The target was an ArsR/SmtB family transcription factor from Psychrobacter. Its site spanned helical, strand and loop segments, combining hydrophobic and small polar side chains with several basic ones.

Target sequence: MNDQQNQEDTIDLPTCGAHTHSSSDVSLMPQKSEASQRNKSQLSQTQLSTVTTMLKALADSNRLQLLLLLQQSTSPLCVSEIAEQTDEKITTVSNRLKQLYAAGLVSKERDGQHILYGLQDDHVEALLTNLVAHATH

Starting design, an 87-residue minibinder: SQEEMERELERMFNRLSDQLDEAERRGKEENYNRRMMDLLDELLRKFGNLFRDLIESVKEKVEGAKLTKNEYLDVVAYMIDEIDKRQ

The two are predicted to dock like this:
Amino acid sequence: MNDQQNQEDTIDLPTCGAHTHSSSDVSLMPQKSEASQRNKSQLSQTQLSTVTTMLKALADSNRLQLLLLLQQSTSPLCVSEIAEQTDEKITTVSNRLKQLYAAGLVSKERDGQHILYGLQDDHVEALLTNLVAHATH
Amino acid sequence: SQEEMERELERMFNRLSDQLDEAERRGKEENYNRRMMDLLDELLRKFGNLFRDLIESVKEKVEGAKLTKNEYLDVVAYMIDEIDKRQ
């Protein structure tokens, strides 16, 4: 199941894979015609903004390294644990986590006076894996 | 302005972090409960009652326990998050 989704469609956005007669994979590209714009496979303006916001948040090496740390971890991490492992100030880590949370890339759980952070979901997990794999080959 | 308040809060928390790093580099023993109380007093002094409920909540929790460094830092991170939510 994951093979088909990941392999066939790193572009598994709303077009939902090669198994459909959705308008072409170019739904993630500038539209060629108005008819194509109205069809089922296009991202809405809100969805496009969401994707763009996530990409902008990823475009920083320190924020990306923080995401990779969360990916490596077997459980969500407290902010003090993140600060210790990155050798950064608590204020710096808190600011990066704020930016990543606002972009929908990390999840936040409150446990008393602790805030635990992890990757938002399996989609973010897979995205990071693919980005690193592509960039290191 | 709200931007001025955010910069002042950032400077305050950054100064706190730098002071802790300096004390540790010198091998100085730390009383994290005292550091927390000093921080809360500074919040009250600089911002008045704006964060009073947060200050009282944190006081109750830290007076009930002896803080380790990581517990202190996690409470600081919690306060940063709570202050951000109010903006």
């Amino acid at each position: 199941m994951n093979d088909q989704q990941n392999q066939e469609d790193t572009i598994d956005l709303p077009t939902c894979g090669a198994h459909t007669h959705s308008s072409s994979d170019v739904s993630l590209m500038p539209q060629k015609s108005e008819a194509s714009q109205r069809n089922k496979s296009q991202l809405s303006q809100t969805q496009l903004s969401t994707v763009t916001t996530m990409l902008k948040a990823l475009a920083d090496s320190n924020r990306l390294q923080l995401l990779l740390l969360l990916q490596q971890s077997t459980s969500p991490l407290c902010v003090s644990e993140i600060a210790e492992q990155t050798d950064e100030k608590i204020t710096t880590v808190s600011n990066r986590l704020k930016q990543l949370y606002a972009a929908g890339l990390v999840s936040k759980e409150r446990d008393g006076q602790h805030i635990l952070y992890g990757l938002q979901d399996d989609h973010v997990e897979a995205l990071l894996t693919n980005l690193v794999a592509h960039a290191t080959h | 302005s709200q931007e001025e308040m955010e910069r002042e809060l950032e400077r305050m928390f950054n100064r706190l972090s730098d002071q802790l790093d300096e004390a540790e580099r010198r091998g100085k023993e730390e009383n994290y409960n005292r550091r927390m109380m000093d921080l809360l007093d500074e919040l009250l002094r600089k911002f008045g009652n704006l964060f009073r409920d947060l200050i009282e909540s944190v006081k109750e929790k830290v007076e009930g326990a002896k803080l380790t460094k990581n517990e202190y830092l996690d409470v600081v991170a919690y306060m940063i998050d709570e202050i951000d939510k109010r903006q």

All structures and binding outcomes were computed from modelled interfaces, not measured.

The binder initially engaged the site mainly through helix 3, while helix 1 met target Lys89 and Thr91. Each variant was compared with the baseline, the best design up to that point.

The Ser17 to Tyr and Asp81 to Ala variant was predicted to bind far more weakly than the starting design. Ala81, in helix 3, lost the aspartate's salt bridges to target Lys108 and Arg110 and its packing against Ile115. The binder adopted a different pose, with position 17 of helix 1 meeting target Gln113 instead of Lys89. Losing the charge pairs may have unseated it.

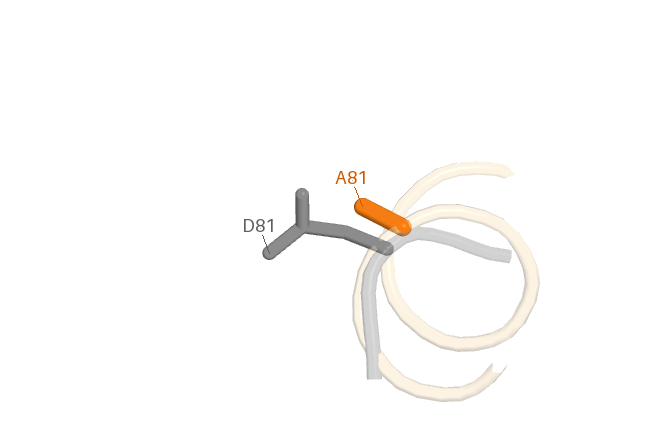
Binder Asp81 to Ala, with the old binder laid onto the new pose, the old side chain gray and the new orange; target residues, blue in close-ups, are too distant to appear. These views use one predicted model apiece and draw its polar contacts as dashes; only those that persist from model to model count as bonds in the text.

With Asn14 to Arg and Asp81 to Trp, modelled binding dropped sharply. Arg14, in helix 1, gave up a hydrogen bond to target Thr91, and Trp81 lay against target Glu81 in an altered pose. Neither a small nor a bulky neutral residue had reproduced the contacts of binder Asp81, suggesting that its charge mattered.

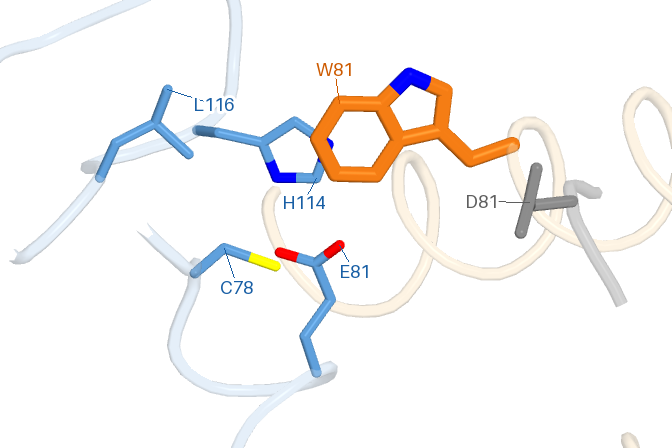
Binder Asp81 to Trp near target Cys78, Glu81, His114 and Leu116, with the old binder laid onto the new pose.

The Ser17 to Glu and Lys61 to Ala variant was expected to bind more tightly than the baseline. Whereas serine had only rested against target Lys89, Glu17 also reached Ile90 and hydrogen-bonded to the backbone of Ile90 and Thr91. Ala61, in helix 2, still touched target Gln113. The new bonds plausibly helped, although neither substitution was tested alone. Both were carried forward.

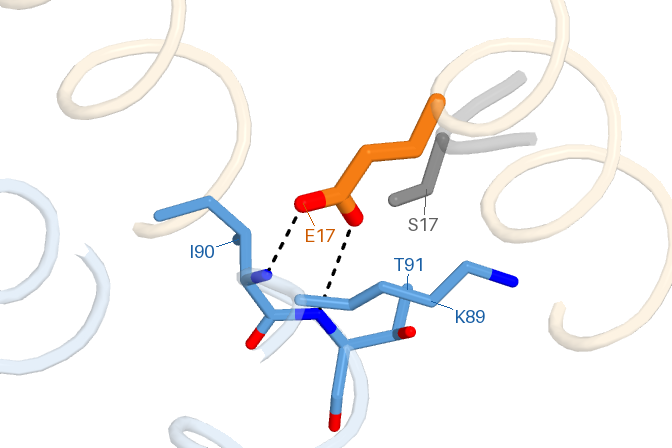
Binder Ser17 to Glu beside target Lys89, Ile90 and Thr91.

For Asn14 to Tyr and Leu73 to Tyr, predicted binding suffered. Tyr14 lay against target Lys89 and Thr91 without the former hydrogen bond, while Tyr73, in helix 3, retained contact with target Ile90. A polar ring may have suited that aliphatic neighbour less than leucine did, and a new salt bridge from binder Asp21 to target Lys89 did not compensate.

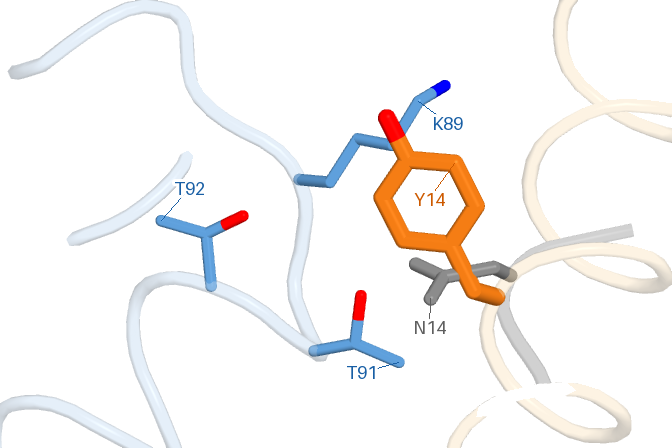
Binder Asn14 to Tyr beside target Lys89, Thr91 and Thr92.

The Leu73 to Phe and Ala77 to Gly variant was predicted to show weaker binding. Phe73 still met target Ile90, but Gly77 only grazed target Val79, where the alanine methyl had rested. Glycine may also have destabilised helix 3.

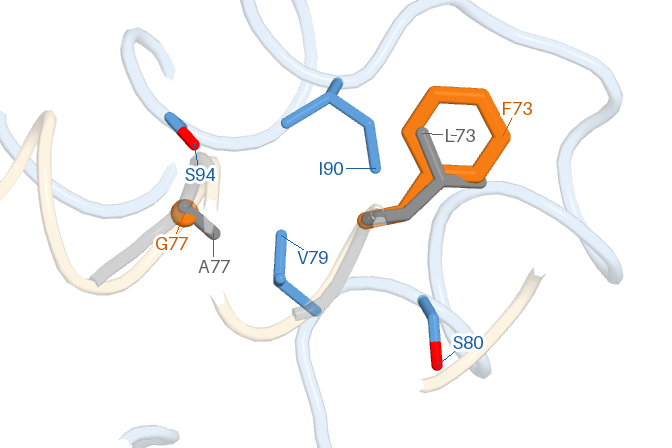
Binder Ala77 to Gly and Leu73 to Phe with target Val79, Ser80, Ile90 and Ser94.

With Glu17 to Asn and Asn70 to His, computed binding fell. The shorter Asn17 made no bonds to the target backbone in this model. His70, in helix 3, stayed against target Ser80 and added a hydrogen bond to Glu84, while binder Tyr78 lost contact with target Arg110. Either substitution could have been responsible.

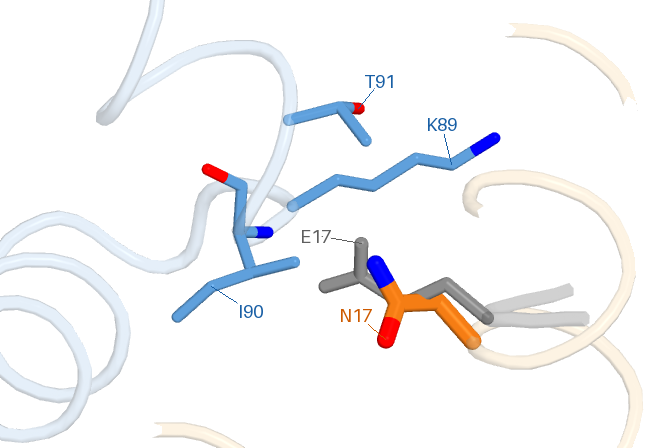
Binder Glu17 to Asn beside target Lys89, Ile90 and Thr91.

The Asn14 to Asp and Asn70 to Met variant was expected to bind about as well as the baseline. Asp14 kept the hydrogen bond to target Thr91 and formed a salt bridge with Lys89, while Met70 touched target Glu84 as well as Ser80. The added contacts brought no evident benefit, and the baseline was retained.

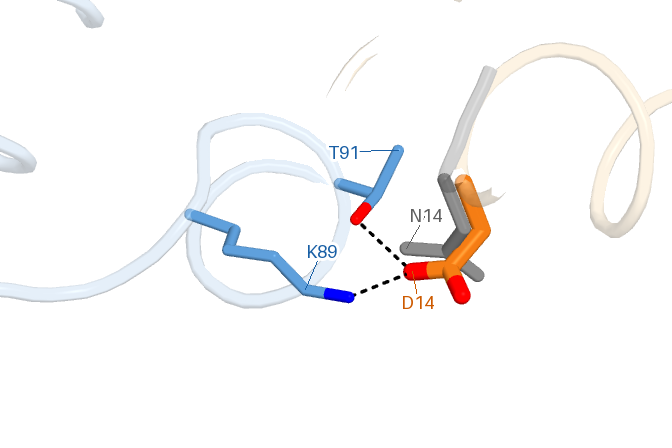
Binder Asn14 to Asp beside target Lys89 and Thr91.

For Ala77 to Phe and Lys85 to Tyr, predicted binding suffered badly. Phe77 reached beyond target Val79 to Ser94, Ile115 and Tyr117, and Tyr85 replaced a like-charge approach to target Arg110 with packing. However, binder Asn14 and Ile80 both lost target Thr91, suggesting that the ring at position 77 pushed the surrounding interface out of place.

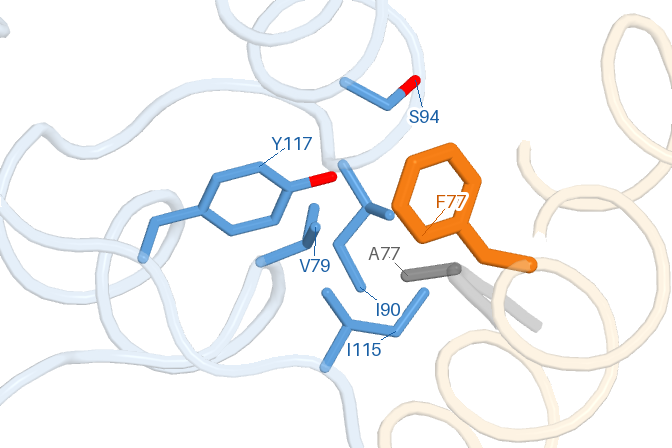
Binder Ala77 to Phe among target Val79, Ile90, Ser94, Ile115 and Tyr117.

The Asn14 to Asp and Val75 to Ile variant was predicted to bind on par with the baseline and was not adopted. Asp14 again paired with target Lys89 while bonding to Thr91. Position 75, in helix 3, only brushed target Gln113 with either side chain, and binder Ile80 lost contact with target Thr91.

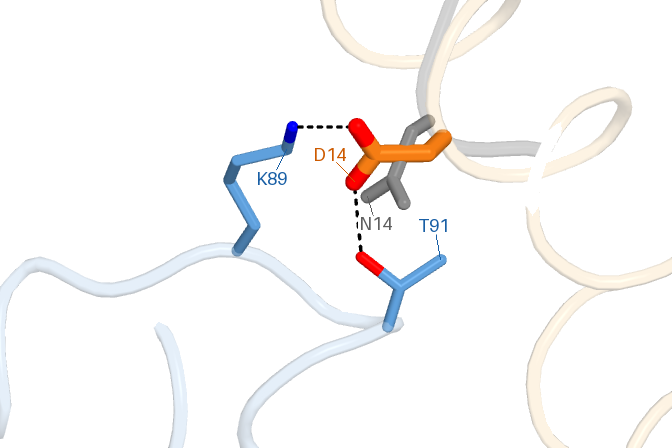
Binder Asn14 to Asp with target Lys89 and Thr91.

With Ser57 to His and Glu82 to Phe, modelled binding declined. His57, in helix 2, turned a marginal contact with target Gln113 into a hydrogen bond, but Phe82, in helix 3, forfeited a salt bridge to target Arg110. The charge pair was probably worth more than the new bond.

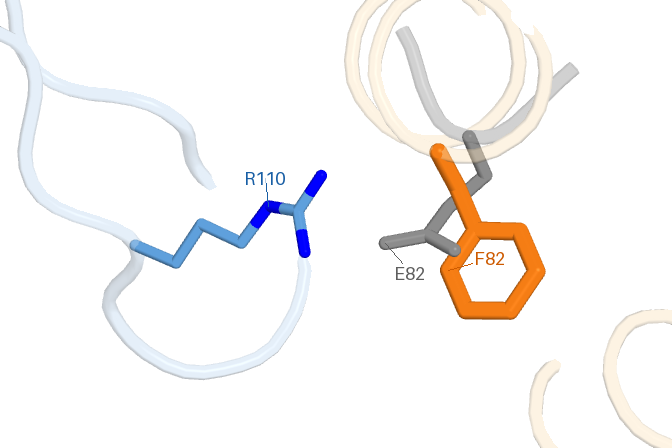
Binder Glu82 to Phe beside target Arg110.

The Asn14 to Gly and Asp18 to His variant was expected to bind much like the baseline, which stayed in place. Helix 1 lost its hydrogen bonds to target Thr91 and the salt bridge from Asp18 to target Lys89. These were either dispensable or offset by new contacts, from binder Glu10 to target Thr91 and from binder Asn70 to target Glu84.

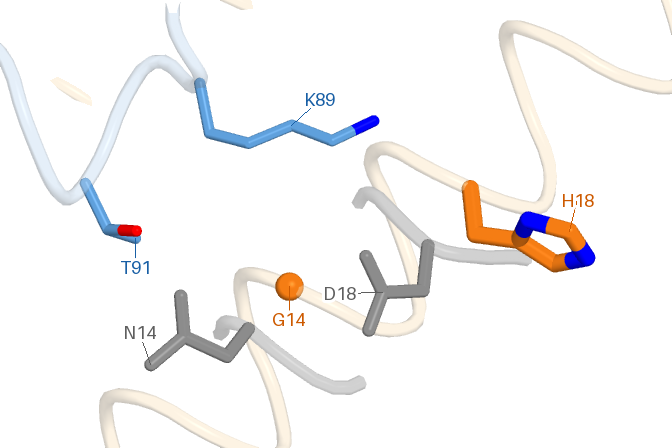
Binder Asn14 to Gly and Asp18 to His beside target Lys89 and Thr91.

For Asn14 to Glu and Ala77 to Trp, predicted binding weakened greatly. Glu14 scarcely reached target Thr91. Trp77 contacted target Val79, Ser94 and Lys98 and hydrogen-bonded to Tyr117, but the pose shifted. Binder Ile80 left target Thr91 and Ser94, and binder Asp84 no longer packed against target Lys98, consistent with the indole acting as a wedge.

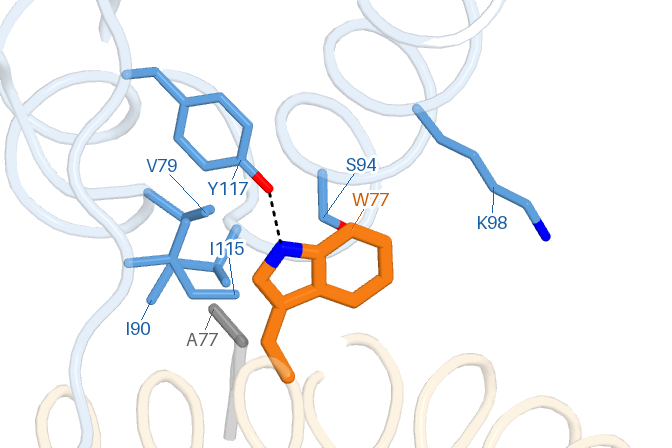
Binder Ala77 to Trp among target Val79, Ile90, Ser94, Lys98, Ile115 and Tyr117.

The Asn14 to His and Ala77 to Val variant was predicted to bind more weakly. His14 touched target Thr91 without a hydrogen bond. Val77 remained against target Val79, yet binder Ile80 and Asp84 lost the same packing as with tryptophan, so even valine appeared too large.

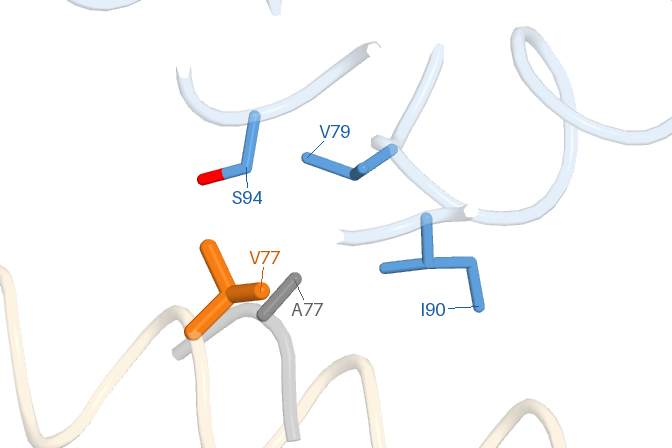
Binder Ala77 to Val beside target Val79, Ile90 and Ser94.

With Glu17 to Asn and Arg52 to Gly, modelled binding rose. This time Asn17 kept the contact with target Lys89 and the bond to the Ile90 backbone, though not that to Thr91. Position 52, in helix 2, had no stable target contact before or after. Binder Glu10, Asn14 and Asn70 gained contacts with target Thr91, Lys89 and Ser80, respectively, while others were lost. Since Asn17 had fared worse alongside His70, the contacts did not clearly explain the gain. Both substitutions entered the baseline.

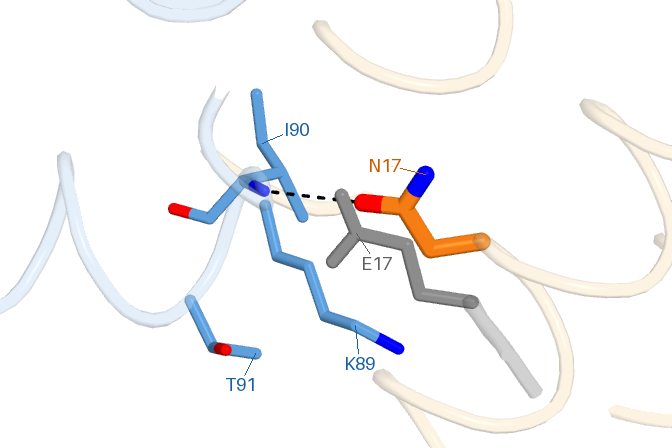
Binder Glu17 to Asn with target Lys89, Ile90 and Thr91.

The Asp18 to Gln and Asp74 to Trp variant was expected to bind far less tightly than the new baseline. No reliable pose emerged. Asp74, in helix 3, had hydrogen-bonded to both the backbone and side chain of target Ser80, an arrangement tryptophan was unlikely to reproduce. Because the bridge from Asp18 to target Lys89 had earlier been lost without net cost, position 74 was the likelier cause.

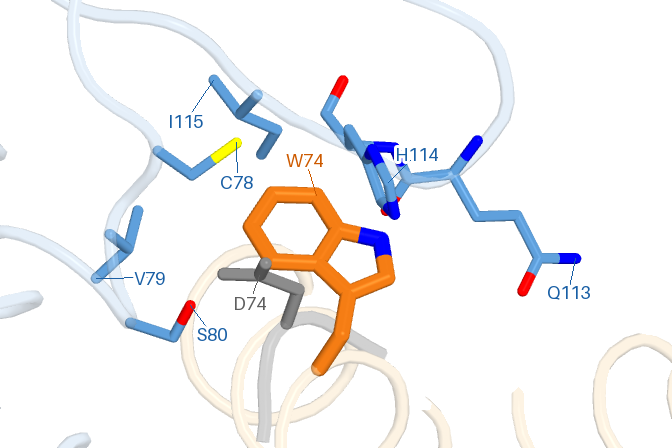
Binder Asp74 to Trp, laid onto the earlier pose, near target Cys78, Val79, Ser80 and His114.

For Phe13 to Met and Leu73 to Asp, predicted binding suffered severely, and the binder could not be placed with confidence. Phe13, in helix 1, had rested on target Thr91, and Leu73 on target Ile90. Burying a carboxylate against isoleucine was probably costly.

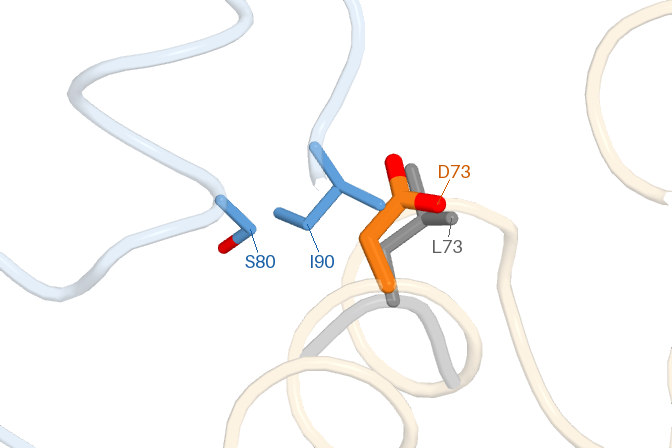
Binder Leu73 to Asp beside target Ser80 and Ile90.

The Tyr78 to Ile and Asp84 to Val variant was predicted to show much weaker binding, and its pose was uncertain. Tyr78 had lain against target Arg110 and Gln113, and Asp84 had formed a salt bridge with target Lys98. Besides removing the ring and the charge, two beta-branched residues may have strained helix 3.

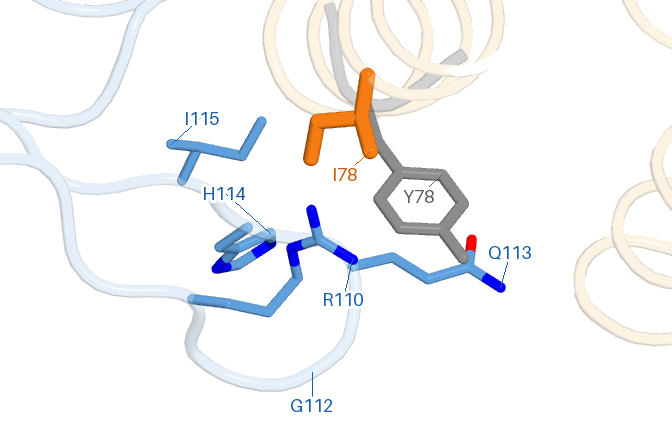
Binder Tyr78 to Ile, laid onto the earlier pose, near target Arg110, Gln113, His114 and Ile115.

With Phe13 to Ile and Glu82 to Ile, computed binding dropped steeply, leaving no dependable pose. The substitutions removed the aromatic ring beside target Thr91 and an acidic partner of target Arg110, and both losses may have contributed.

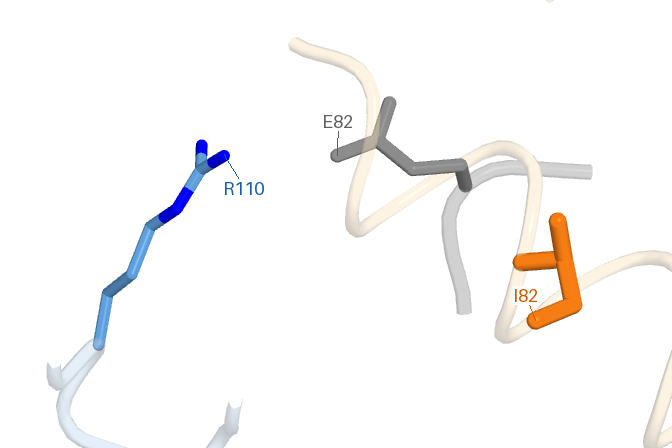
Binder Glu82 to Ile beside target Arg110.

The best design carried Ser17 to Asn, Arg52 to Gly and Lys61 to Ala. Its interface was modelled with confidence, and it was predicted to bind far better than the start.

Final sequence: SQEEMERELERMFNRLNDQLDEAERRGKEENYNRRMMDLLDELLRKFGNLFGDLIESVKEAVEGAKLTKNEYLDVVAYMIDEIDKRQ

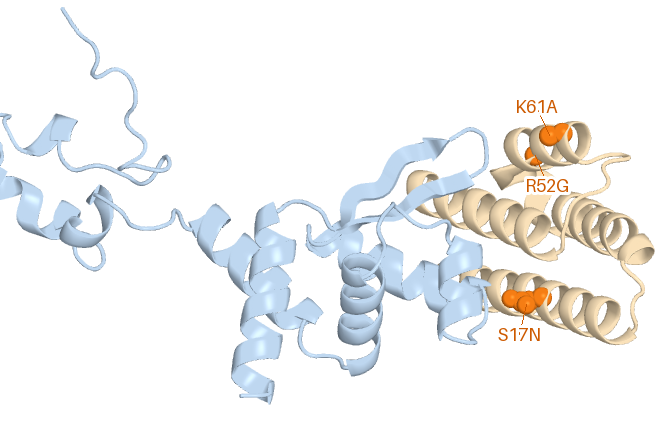
The final complex, with the target pale blue, the binder pale orange and side chains differing from the start as orange spheres.

Although the paired substitutions left individual roles inferred, the predictions favoured an interface carried by an acidic helix 3. Binder Asp74 bonded to target Ser80, Asp81 paired with target Lys108 and Arg110, Glu82 with target Arg110, and Asp84 with target Lys98. Between these, the preferred packing came from an aliphatic Leu73 on target Ile90, a small Ala77 on target Val79, Ile80 on target Thr91 and Ser94, and an aromatic Tyr78 on target Arg110 and Gln113.

In helix 1, the predictions favoured keeping Phe13 and placing at position 17 a polar side chain able to bond to the target backbone at Ile90, while positions 14 and 18 tolerated some change. They disfavoured replacing the helix 3 acids with hydrophobic residues, putting a charge or ring at position 73, and making position 77 either larger or smaller than alanine.